Client: The target is 2-oxo-4-hydroxy-4-carboxy-5-ureidoimidazoline decarboxylase from the Terrabacteria group.

Target sequence: MNLEAVNLLSKEAFVERVGWVFEHSPWIAEQAWAQRPWASLEALQQSLVQVVQQAPKEAQLALLRAHPDLGSRARMAPASVAEQKGAGLDALSPAEYERIQALNRAYTGKFGFPFILAVRGKTKADILQAMEQRLHNSPEVEFQTALEEVFKIARFRLTDLLQRE

Starting antibody Fv, with each chain numbered sequentially: VH: DVQLQESGPGLVKPSQSLSLTCTVTGYSITDGGEWNWIRQFPGNELEWMGYIDYDGDTDYNPSLKSRISITRDTSKNQFFLQLNPVTTEDTATYYCARLYAGSRKFHYWGQGTLVTVSA VL: DIKMTQSPSLMSASPGEKVTMTCSASSSVRLLYWYQQKPRSSPKPWIYLGVILASGVPARFSGSGSGTSYSLTISSMEAEDAATYYCQQGDSDLYTFGAGTKLEIK

Consultant: All the structures and binding effects discussed here are computed predictions, with no laboratory measurement behind them.

Client: The first variant is heavy-chain Y54D. What does it do?

Consultant: Y54 sits in CDR-H2 and has no steady contact with the target. With aspartate there, predicted binding is stronger, so the change is carried forward. D54 makes no steady contact either. Elsewhere, heavy-chain V2 settles against target E12 and light-chain S55 against target E30, while light-chain Y48 loses its hydrogen bond to E30. Any benefit seems indirect.

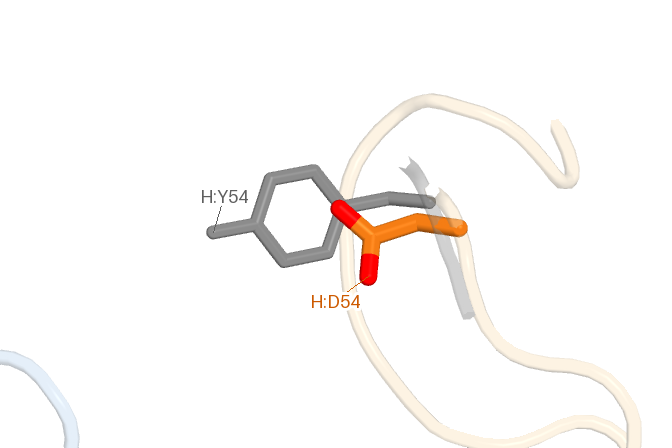
Heavy-chain Y54D, with no target residue near enough to draw; close-ups show the old side chain gray, the new one orange and target residues blue. Only one of the repeated predictions is pictured each time, with dashes for its possible hydrogen bonds; the text counts only contacts that most of the models share.

Client: What about heavy-chain H107Y together with light-chain I52V?

Consultant: H107, in CDR-H3, has no stable contact, while I52, in CDR-L2, rests against target W27 and A59. Predicted binding is far weaker than for the best design so far, and neither change is kept. V52 retains the isoleucine's contacts, Y107 grazes target E12 and E30, and heavy-chain D1 and V2 lose their hold on E12. The larger ring may disturb that area, but this pair cannot separate the two effects.

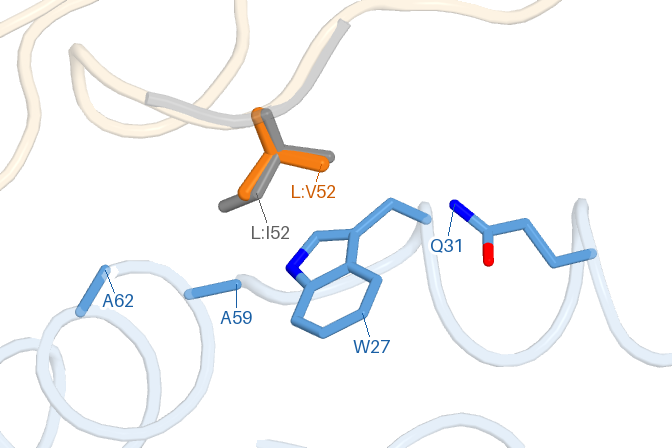
Light-chain I52V beside target W27, Q31, A59 and A62.

Client: And heavy-chain K105I?

Consultant: This CDR-H3 lysine has no lasting contact with the target. The variant has stronger predicted binding and becomes the best design so far. Isoleucine does not engage the target either, and some packing elsewhere is lost, so the contacts don't explain the gain. A branched hydrophobic side chain might steady the loop.

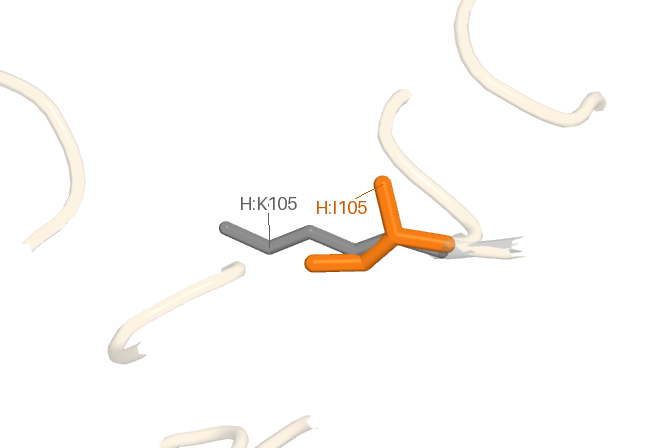
Heavy-chain K105I, with no target residue close enough to show.

Client: How does light-chain Y48E fare?

Consultant: Y48 is a framework residue that lies against target W27 and, in this design, hydrogen-bonds to target E30. Predicted binding is about the same, and the tyrosine stays. Glutamate gives up both interactions and puts a negative charge near E30, while neighbouring light-chain L49 picks up target A66. The tyrosine's contacts appear replaceable.

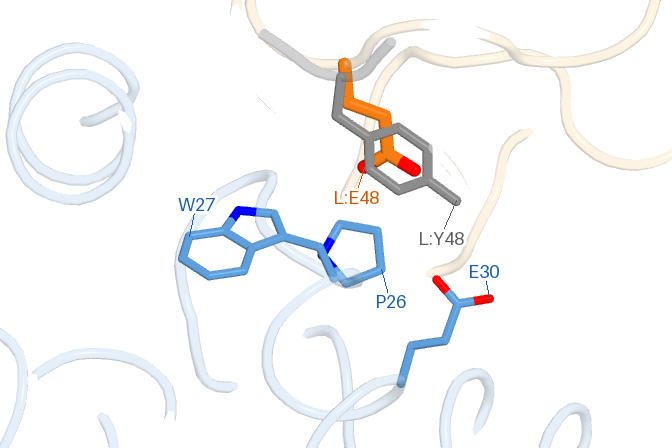
Light-chain Y48E with target P26, W27 and E30.

Client: What happens with heavy-chain Y108G?

Consultant: Y108, at the end of CDR-H3, leans on target E12 and hydrogen-bonds to target E16. Removing the side chain leaves predicted binding essentially unchanged, so it is not adopted. Glycine has no steady contact, but heavy-chain R98 forms a salt bridge with E12 and heavy-chain Y100 moves against E16. Those neighbours may make up for the missing ring.

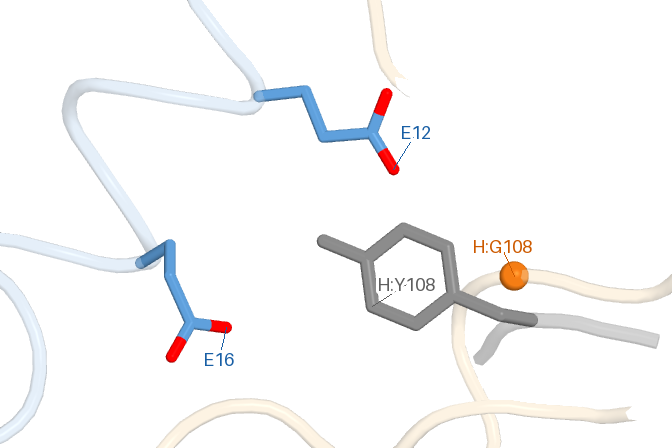
Heavy-chain Y108G near target E12 and E16.

Client: And heavy-chain E34G?

Consultant: E34, in CDR-H1, forms a salt bridge with target R75. There is no clear difference in predicted binding, and E34 remains. Its bridge disappears, as does the one from light-chain D93 to R75, while light-chain L31 comes to rest on the arginine. Exposed charge pairs often contribute little because water competes for both partners, which may apply here.

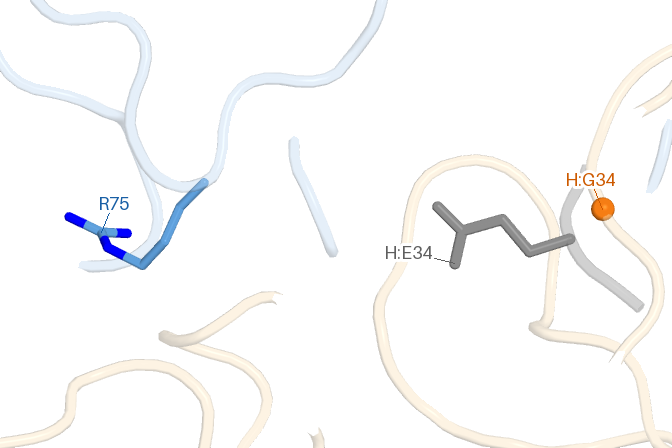
Heavy-chain E34G and target R75.

Client: What of light-chain R30Q with light-chain Y95W?

Consultant: R30, in CDR-L1, lies against target R65 and hydrogen-bonds to the backbone of R65 and H67. Y95, in CDR-L3, has no steady contact. Together the changes leave predicted binding level, and neither is carried forward. Q30 still touches R65 but lacks the hydrogen bonds, W95 only brushes target R75, and heavy-chain E34 loses its salt bridge. Either these interactions matter little or the effects cancel.

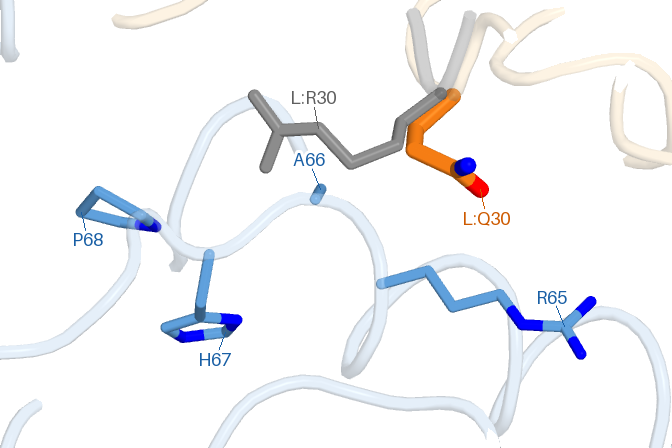
Light-chain R30Q alongside target R65, A66, H67 and P68.

Client: What does light-chain I52V do alone?

Consultant: The isoleucine again starts against target W27 and A59. Predicted binding holds steady, so the best design so far stands. Valine is shorter by a methylene group but reaches the same residues, and this hydrophobic patch seems to accept either. That points to heavy-chain H107Y as the likelier cause of the earlier large drop, although that variant lacked heavy-chain K105I.

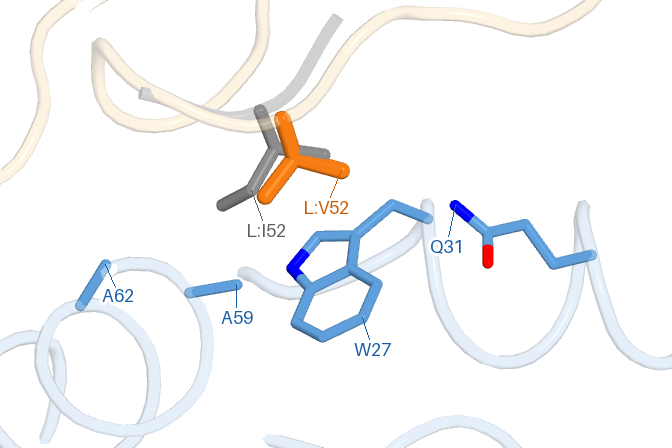
Light-chain I52V facing target W27, Q31, A59 and A62.

Client: And heavy-chain L99P combined with light-chain I52V?

Consultant: L99, in CDR-H3, has no regular contact, and I52 has its usual ones with target W27 and A59. This pair gives stronger predicted binding, and both changes are carried forward. V52 keeps its contacts, and P99 only skims target E16. Nearby, heavy-chain Y100 gains packing with E16 while losing a hydrogen bond to target E30, and heavy-chain R104 and H107 settle against target H24 and E12 respectively. Since I52V alone made no difference, proline probably supplies the gain, perhaps by restricting the loop to a shape that fits.

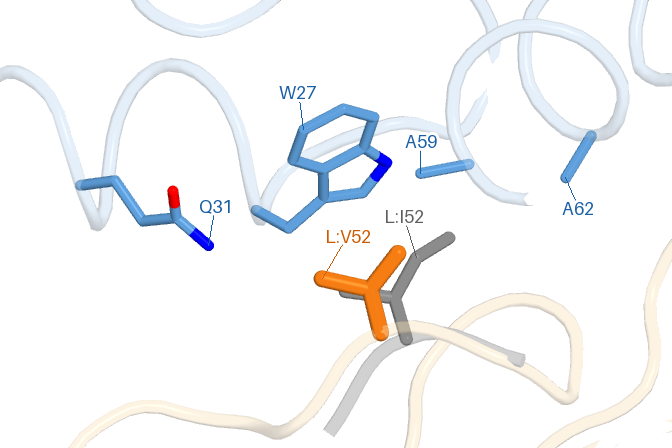
Light-chain I52V, from the variant with heavy-chain L99P, among target W27, Q31, A59 and A62.

Client: How about heavy-chain D54Y with heavy-chain Y100D?

Consultant: D54 has no steady contact, whereas Y100, in CDR-H3, spans target V15, E16 and P26. Predicted binding comes out weaker, and both changes are dropped. The restored Y54 still does not engage the target, and D100 touches only P26. Heavy-chain V2 and H107 lose contacts with target E12, and heavy-chain A101 loses its backbone hydrogen bond to E16. A short acidic side chain plausibly fits poorly among target glutamates, but undoing Y54D could also account for the loss.

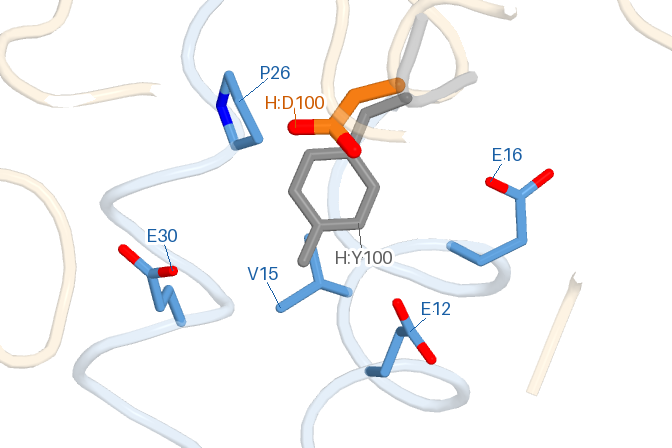
Heavy-chain Y100D with target E12, V15, E16, P26 and E30.

Client: What about heavy-chain E34L?

Consultant: E34 still has its salt bridge to target R75. With leucine, predicted binding is much the same, and the change is not kept. L34 has no stable contact, and nothing else shifts. Both glycine and leucine are tolerated, so this bridge looks dispensable.

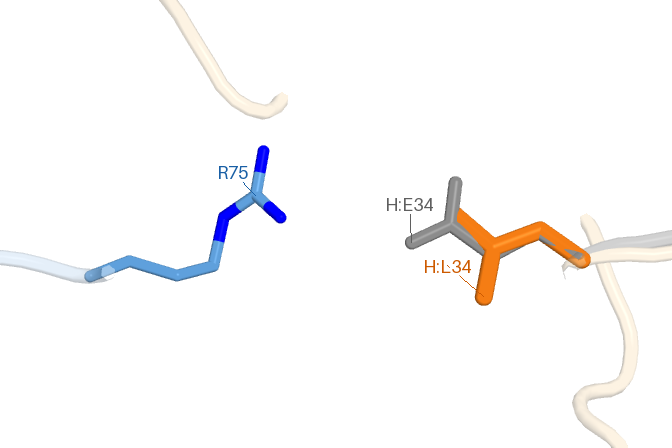
Heavy-chain E34L near target R75.

Client: And heavy-chain Y100R?

Consultant: The tyrosine covers target V15, E16 and P26. Arginine yields no appreciable change in predicted binding, so Y100 stays. R100 preserves that packing, forms salt bridges with target E12 and E16, and hydrogen-bonds to the backbone of E12. Meanwhile heavy-chain D1 and V2 lose hydrogen bonds to target S10 and E12, which may offset the new interactions. Tyrosine and arginine both have the reach to cover this surface, which aspartate lacks.

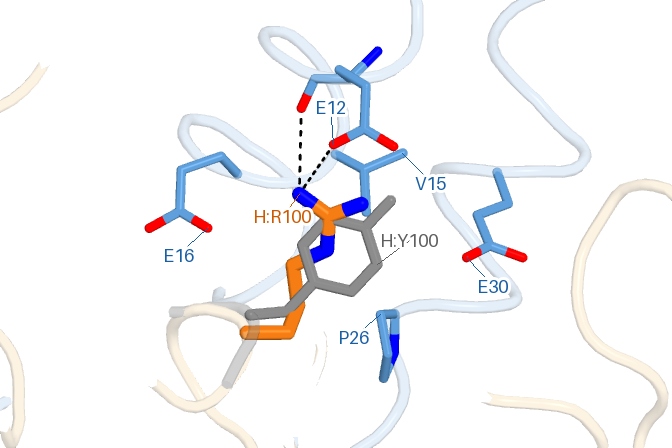
Heavy-chain Y100R among target E12, V15, E16, P26 and E30.

Client: What does heavy-chain G102N do?

Consultant: G102, in CDR-H3, hydrogen-bonds through its backbone to target H24. Predicted binding neither rises nor falls noticeably, and glycine is retained. Asparagine keeps the backbone-to-backbone bond, adds a hydrogen bond to the backbone of target W20, and touches W20, E23 and A77. There is apparently room for a side chain, though the cost of taking a polar group out of water may cancel its contacts.

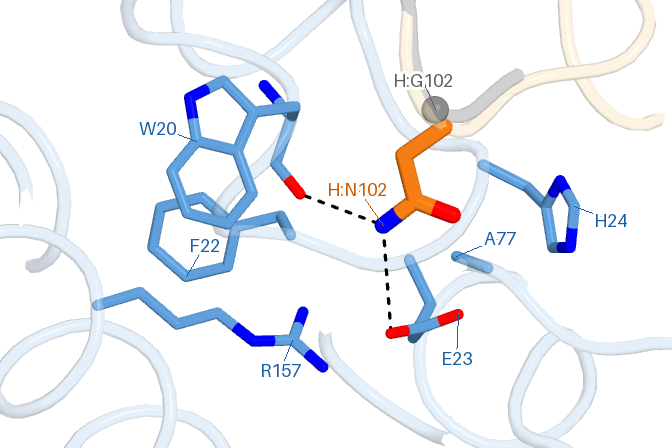
Heavy-chain G102N with target W20, F22, E23, H24, A77 and R157.

Client: And light-chain L49W?

Consultant: L49, in CDR-L2, sits against target A62. Tryptophan makes predicted binding far weaker and is not kept. It hydrogen-bonds to the backbone of target H24 and presses against H24, S25, W27, A62, L63 and A66. The bulky ring probably crowds a recess that accommodates leucine, so its extra contacts may reflect strain.

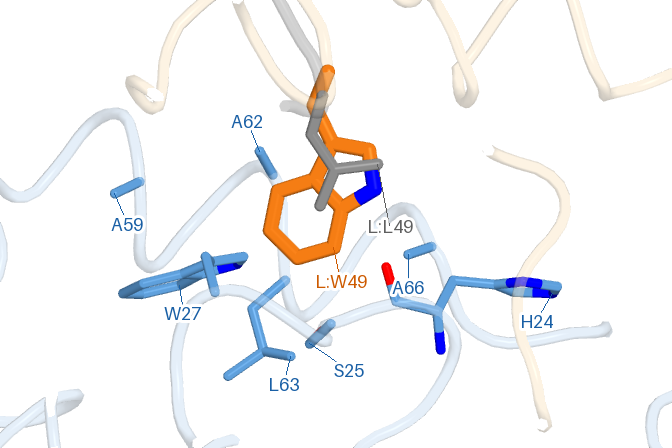
Light-chain L49W surrounded by target H24, S25, W27, A59, A62, L63 and A66.

Client: Which design is best overall?

Consultant: The one carrying heavy-chain Y54D, L99P and K105I with light-chain I52V. Its predicted binding is far stronger than the starting design's, and its interface is modelled with confidence.

Final sequence: VH: DVQLQESGPGLVKPSQSLSLTCTVTGYSITDGGEWNWIRQFPGNELEWMGYIDDDGDTDYNPSLKSRISITRDTSKNQFFLQLNPVTTEDTATYYCARPYAGSRIFHYWGQGTLVTVSA VL: DIKMTQSPSLMSASPGEKVTMTCSASSSVRLLYWYQQKPRSSPKPWIYLGVVLASGVPARFSGSGSGTSYSLTISSMEAEDAATYYCQQGDSDLYTFGAGTKLEIK

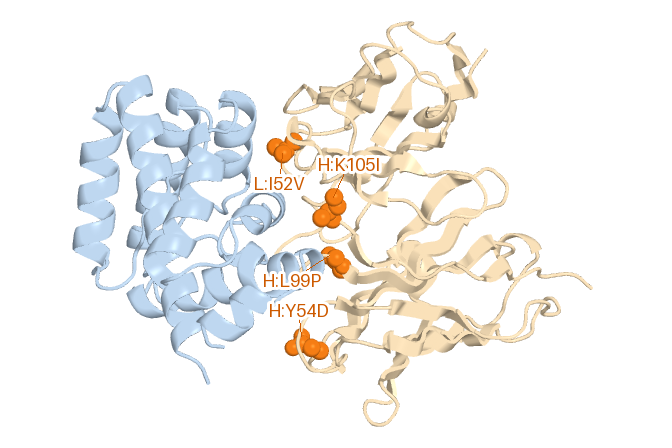
The final complex, with the target pale blue, the binder pale orange and side chains that differ from the start as orange spheres.

Client: So what does this target want from a binder?

Consultant: The predictions favor CDR-H3 lying across target E12, V15, E16, H24 and P26. Heavy-chain R98 supplies a positive charge for E16, position 100 suits a long side chain such as tyrosine or arginine, and the backbone at 101 and 102 hydrogen-bonds to E16 and H24. On the light chain, they favor modest hydrophobic residues: leucine at 49 against target A62, and valine or isoleucine at 52 against target W27 and A59.

The predicted gains come with heavy-chain D54, P99 and I105, which have little or no direct contact and may act by shaping the loops. Heavy-chain E34 and Y108 and light-chain Y48 each appear replaceable despite their polar interactions. The clearest thing to avoid is tryptophan at light-chain 49. Tyrosine at heavy-chain 107 and aspartate at heavy-chain 100 are also suspect, though each appears only alongside another change.